The target is the transcription elongation factor GreAB from Hahellaceae.

Target sequence: MSKTYLVQQIINSLEADLETVKAQARGAHEAATHEESNAENKYDTFGLESGYLASGLSRRVQEIGQSLQAYRELTLRVFSNDDEIRLTAMVTLDDDRRLKYFIGPGAAGLVVCYEDCDVRVITPQSPLGQQLLGKTVGDDIRLMQKGVYIPASITDVA

Starting minibinder: LHLEIEFNPDDVEYTREQLRRALAELARHVRPEVIEQVRPFIETARDGDGLREAKRMMQAFAAAH

The two are predicted to dock like this:
């Protein structure tokens, strides 16, 4: 999978997510503006909870927009196995096609699937990104999977 | 109400399951309508930022109860 194709798929996914969240935000905003008509008991916090929901959705819209801008402006670097890992590296652990990671400016945890190759996005701020930054091929890291750390080795950087 | 949520943004599938468990606990304290508005955030998020927002919302709801 090329890094150019990967970035386009990340952008496509974020664009789809943005439209989903915008629709959710419109619905939540409408619920919050009707809070006085929806009180159903003497300690009902429904209007307040709807307001928290609307605010959270609006924040999510802004976060996705920021990630989209970062990916659209991203300059992809070329890495050799002697290079230290940093932003835009695609890293393989244990020579395993299923342990491939792309260090991007946002969307940590997103998975891009192509021809039986899954690439997981991580960021410089995410736990695995923090471990990988500055490392090189041959270094060891601890991979968190399903709540437990397992050992892994960096075997390729592109 | 205090929700314990194990959160790893690099492992979205695992983190989603932790949020599902927390949502089930929250549902014992808040109205079903609120739960059904939060559930899509958990189920449709594809990245850690989306799941973090769901966690933030649930913790705000828990603090109100």
């Amino acid at each position: 999978m090329s890094k150019t194709y990967l970035v386009q798929q990340i952008i496509n996914s974020l664009e789809a997510d943005l439209e989903t969240v915008k629709a959710q935000a419109r619905g939540a905003h409408e619920a919050a503006t009707h809070e006085e008509s929806n009180a159903e008991n003497k300690y009902d916090t429904f209007g307040l909870e709807s307001g928290y929901l609307a605010s959270g959705l609006s924040r999510r819209v802004q976060e996705i927009g920021q990630s989209l801008q970062a990916y659209r402006e991203l300059t992809l670097r070329v890495f050799s196995n002697d290079d230290e890992i940093r932003l835009t590296a695609m890293v393989t652990l244990d020579d395993d096609r299923r342990l491939k990671y792309f260090i991007g400016p946002g969307a940590a945890g997103l998975v891009v699937c192509y021809e039986d190759c899954d690439v997981r996005v991580i960021t410089p701020q995410s736990p695995l990104g923090q471990q990988l930054l500055g490392k090189t091929v041959g270094d060891d890291i601890r991979l968190m999977q399903k709540g437990v750390y397992i050992p892994a080795s960096i075997t390729d950087v592109a | 109400l205090h929700l314990e949520i194990e959160f790893n943004p690099d492992d979205v599938e695992y983190t989603r399951e932790q949020l599902r468990r927390a949502l089930a606990e929250l549902a014992r304290h808040v109205r079903p309508e609120v739960i059904e508005q939060v559930r899509p955030f958990i189920e449709t998020a594809r990245d850690g930022d989306g799941l973090r927002e769901a966690k933030r919302m649930m913790q705000a709801f828990a603090a109100a109860h």

Every structure and binding outcome here is a computed prediction, not a measurement.

The first design mutates the binder from E to I at position 6, D to E at 10 and R to I at 31. Predicted affinity turns out far lower, so the start remains the best design so far. Originally, binder D10 hydrogen bonds to target S126 and the L128 backbone, while binder R31 pairs with target D44. The variant has no reliable placement to show which change matters.

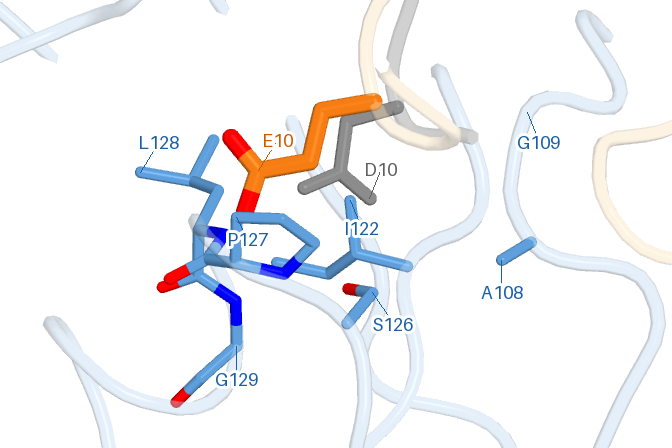
D to E at position 10, overlaid on the earlier pose near target I122, S126 and L128, with the old side chain gray, the new orange and target residues blue. Dashes in these pictures mark polar contacts in a single prediction; the description keeps to bonds found in a majority of the models.

Adding V to D at position 12, V to T at 30, D to W at 47 and F to N at 61 to the starting binder should make binding much weaker. No convincing complex emerges. Tryptophan cannot reproduce binder D47's salt bridge with target R60, and asparagine offers target Y52 less surface than phenylalanine; either could contribute.

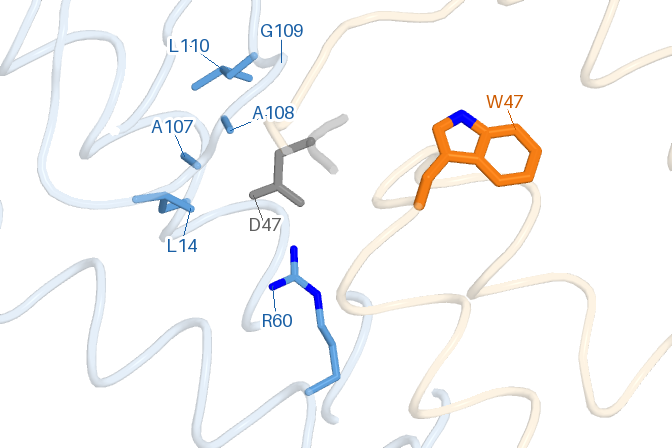
D to W at position 47, overlaid on the earlier pose near target R60 and A107.

Mutating P to E at position 9, D to I at 10, E to Y at 53 and F to Y at 61 likely disfavors complex formation relative to the start. Binder E9 takes over the hydrogen bond to target S126, and binder I10 rests against target I122 and L128. However, salt bridges to target R59 and R120 disappear, and the new packing apparently does not compensate.

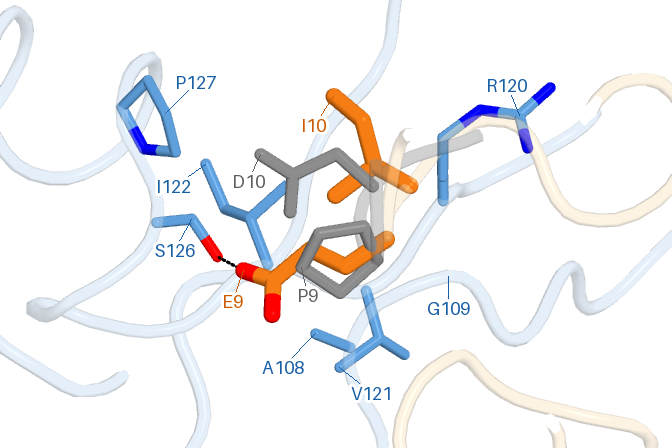
D to I at position 10 and P to E at 9, beside target A108, I122 and S126.

Following R to I at position 31, Q to E at 37 and E to D at 53, computed affinity falls far below the start's. Binder I31 gives up arginine's contacts with target D44 and F46. Binder D53, a carbon shorter than glutamate, loses the salt bridge to target R59 yet stays near the target's negative E63, plausibly keeping repulsion without attraction.

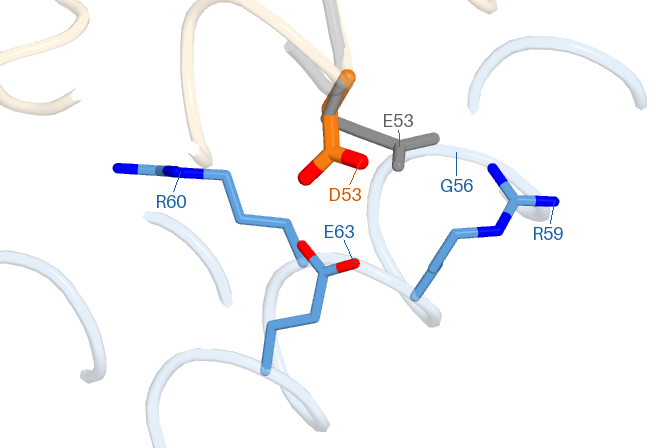
E to D at position 53, with target G56, R59 and E63.

Introducing Y to R at position 14, R to P at 31, D to N at 47 and G to Q at 50 should weaken the starting design's binding. Neutral N47 on the binder loses the salt bridge to target R60, and binder R14 leaves target K146 and G147. Although binder Q50 hydrogen bonds to target E63, the whole binder shifts and its D10 lets go of target I122 and S126.

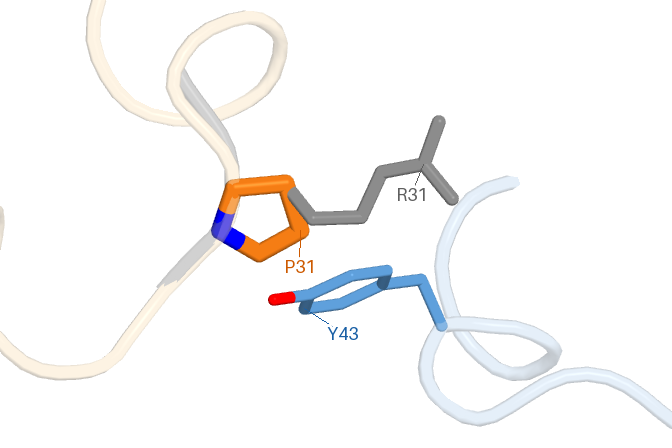
R to P at position 31 near target Y43, with the old binder overlaid on the new pose.

Changing D to A at position 11, Y to F at 14, G to I at 48 and G to P at 50 likely disfavors complex formation strongly. The variant cannot be placed with confidence. In the start, binder G48 bonds backbone to backbone with target A108, a close approach that a branched side chain or nearby proline might disrupt.

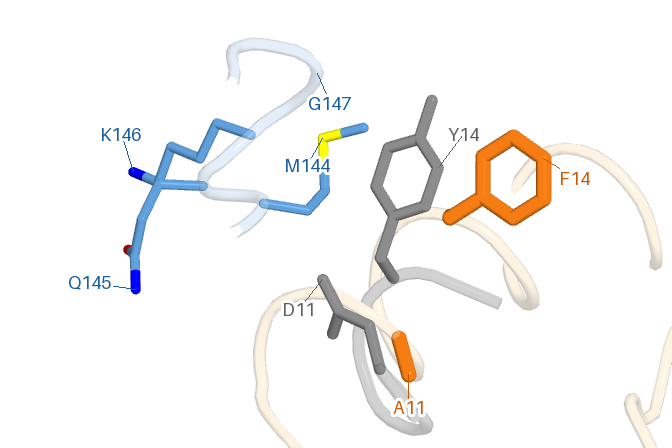
Y to F at position 14 and D to A at 11, beside target K146 and G147.

Modelled affinity after E to D at position 13, E to K at 33, G to V at 50 and F to Y at 61 comes out lower than the start's. Binder K33 gains a salt bridge with target E35, and binder Y61 a hydrogen bond to the target's E49 backbone. The shorter binder D13, though, no longer reaches target R120. These mixed changes do not clearly explain the decline.

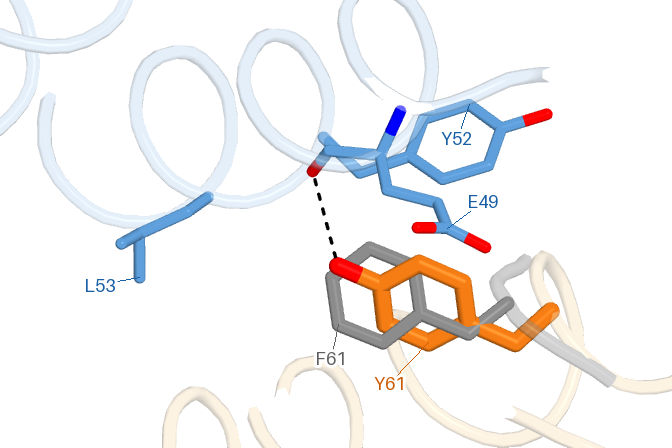
F to Y at position 61, with target E49, Y52 and L53.

Adding Q to G at position 37, G to A at 50 and R to K at 56 should make binding tighter than the start's. The methyl of binder A50 settles against target R60, which glycine only grazed, while binder G37 mostly withdraws from target L53. Binder K56 avoids arginine's close approach to target R59, perhaps easing repulsion. No mutation is tested alone, and all three carry forward into the new best design so far.

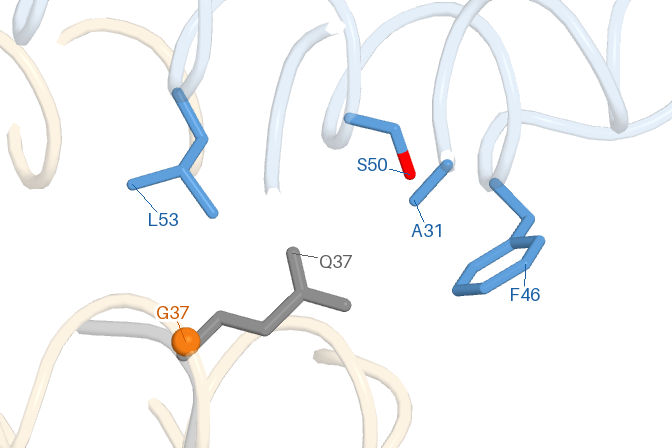
Q to G at position 37, with target F46, S50 and L53.

On this new background, T to Y at position 44, D to L at 47, M to L at 57 and F to Y at 61 likely make complex formation much less favorable. No dependable binding mode appears. Tyrosine may be too bulky where binder T44 hydrogen bonds to target Q24, and leucine at 47 removes the charge that pairs with target R60.

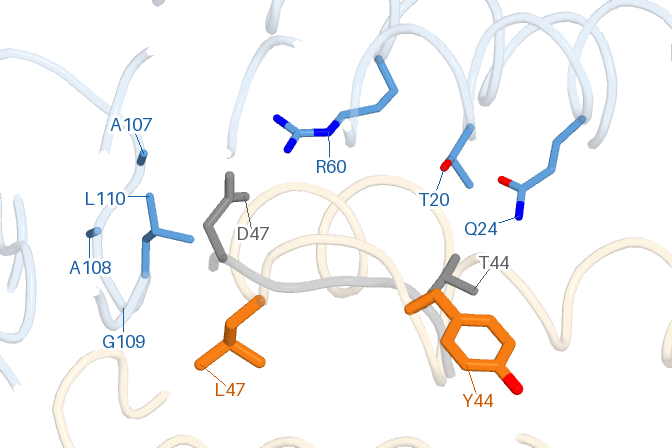
T to Y at position 44 and D to L at 47, overlaid on the earlier pose near target Q24 and R60.

With P to A at position 9, P to Q at 40, F to M at 61 and A to L at 64, predicted affinity rises above that of the best design so far. Binder L64 reaches target T45, L48 and Y52, a patch alanine scarcely touched, and the flexible binder M61 adds contact with target L53. Binder A9 and Q40 only brush the target, so fuller hydrophobic packing is a reasonable explanation. All four mutations are kept.

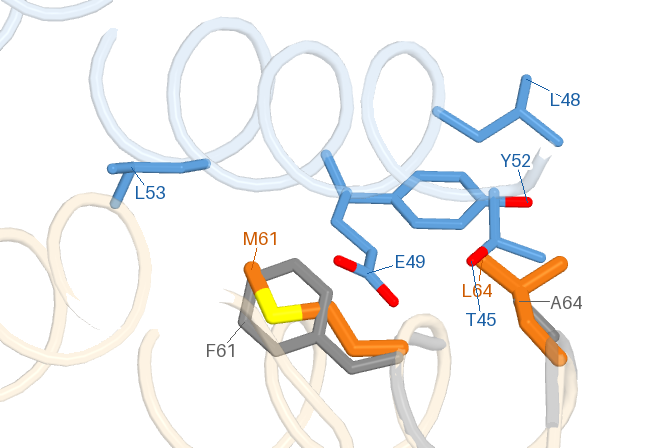
F to M at position 61 and A to L at 64, against target T45, L48, Y52 and L53.

Putting A to F at position 9, Y to T at 14, R to L at 46 and M to R at 61 into this updated binder should make binding far weaker. Its placement becomes uncertain. Leucine cannot replace binder R46's salt bridge with target D17, and arginine at 61 would bring a charge toward the target's nonpolar L53.

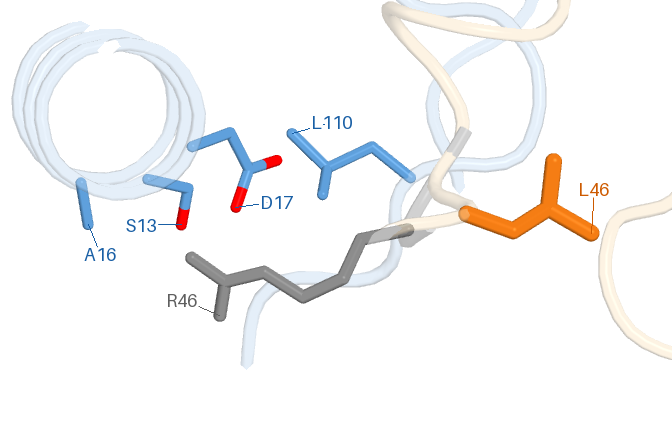
R to L at position 46, overlaid on the earlier pose near target S13 and D17.

Mutating V to E at position 12, V to M at 38 and L to S at 64 likely disfavors complex formation compared with the best design so far. The binder's small, polar S64 still touches target Y52 but loses T45 and L48. Binder E12 gains a salt bridge with target R120, yet binder D10 loses its hold on target R120, I122 and S126.

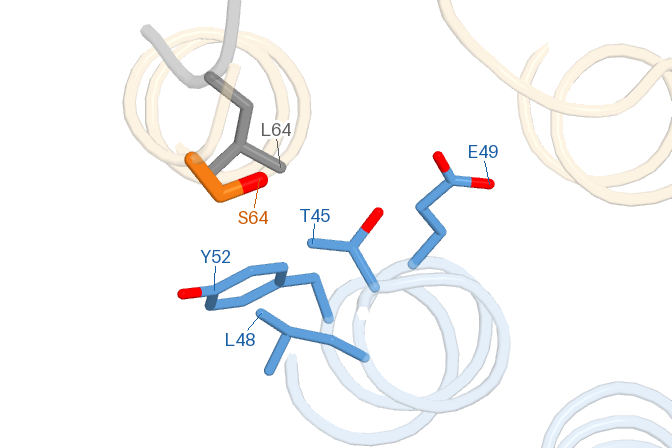
L to S at position 64, with target T45, L48 and Y52.

Expected affinity following D to T at position 10, G to L at 37, T to I at 44 and A to S at 50 is lower, so these mutations are dropped. Binder T10 keeps a backbone bond to target R120 but lacks aspartate's bonds to target S126 and L128. Binder I44 has no hydroxyl for target Q24. A new bond from binder S50 to target R60 seems insufficient compensation.

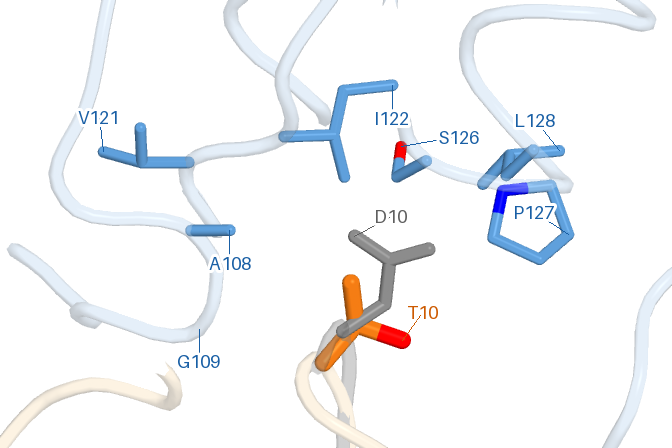
D to T at position 10, with target I122, S126 and L128.

Adding V to D at position 34, F to Y at 41, D to P at 49 and L to F at 64 to the best design so far should loosen binding. Binder D34 places a negative charge beside target E49. Binder P49 removes a like-charge pairing with target E63 but loses a hydrogen bond to the target's A107 backbone. Despite its size, binder F64 misses target T45.

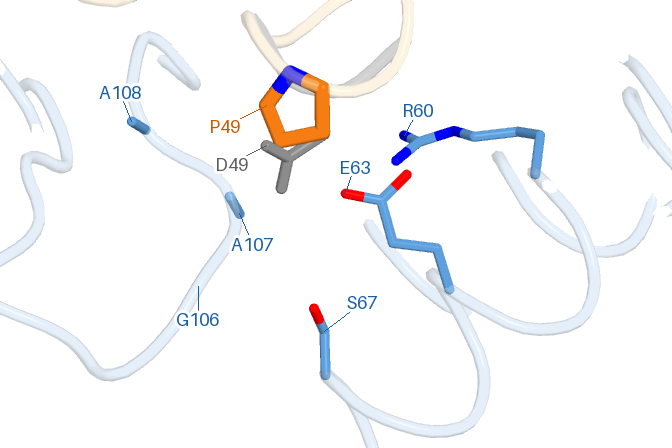
D to P at position 49, with target E63, A107 and A108.

Changing A to Y at position 9, E to H at 53 and M to Q at 57 likely works against complex formation, leaving the best design so far unchanged. Binder H53 trades a salt bridge with target R59 for a hydrogen bond to target E63, and binder Q57 bonds to the target's L53 backbone. Binder D10 loses target R120 and I122, possibly displaced by its bulkier neighbor.

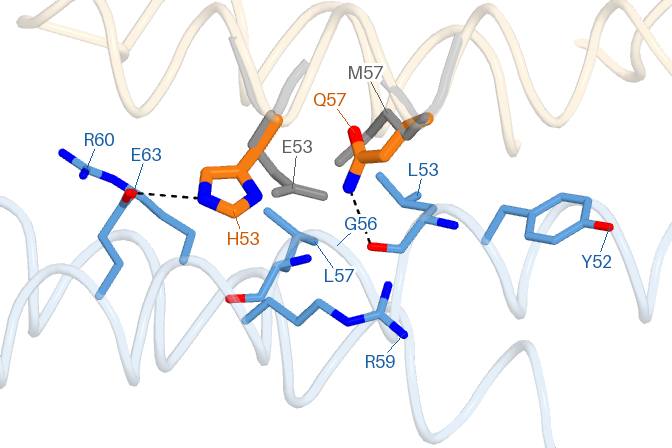
E to H at position 53 and M to Q at 57, with target L53, R59 and E63.

Predicted affinity after D to Y at position 11, V to K at 30 and G to L at 37 turns out far below that of the best design so far. Beforehand, binder D11 hydrogen bonds to the target's K146 backbone and binder V30 leans on target E49. Disturbing either could be costly, but the variant gives no trustworthy structure to check.

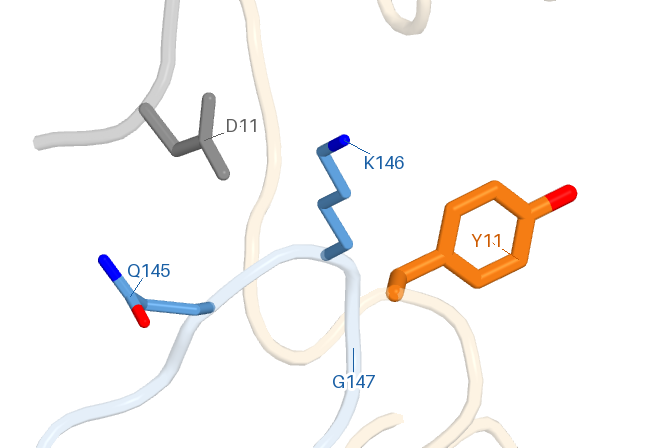
D to Y at position 11, overlaid on the earlier pose near target Q145, K146 and G147.

The best design overall, predicted to bind far more tightly than the start, carries P to A at position 9, Q to G at 37, P to Q at 40, G to A at 50, R to K at 56, F to M at 61 and A to L at 64.

Final sequence: LHLEIEFNADDVEYTREQLRRALAELARHVRPEVIEGVRQFIETARDGDALREAKKMMQAMAALH

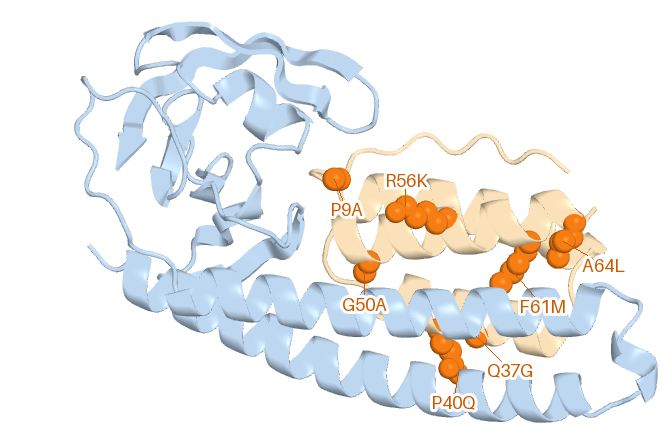
The whole final complex, with the target pale blue, the binder pale orange and side chains that differ from the start as orange spheres.

Because mutations come in groups, the preference at each position is an inference. The predictions favor keeping the binder's polar anchors: D10 for target S126 and the L128 backbone, D11 for the target's K146 backbone, and T44 for target Q24. They also favor complementary charges, with binder R31, R46, D47 and E53 meeting target E35, D17, R60 and R59, respectively. Small residues suit binder positions 48 and 50, beside target A108 and R60, while the binder's hydrophobic M57, M61 and L64 cover the target helix bearing L48, Y52 and L53.

The predictions disfavor designs that replace those anchors, shorten a salt-bridging glutamate, put an acid at binder position 34 beside target E49, or swap binder L64 for serine or phenylalanine. New contacts elsewhere do not appear to repay those costs.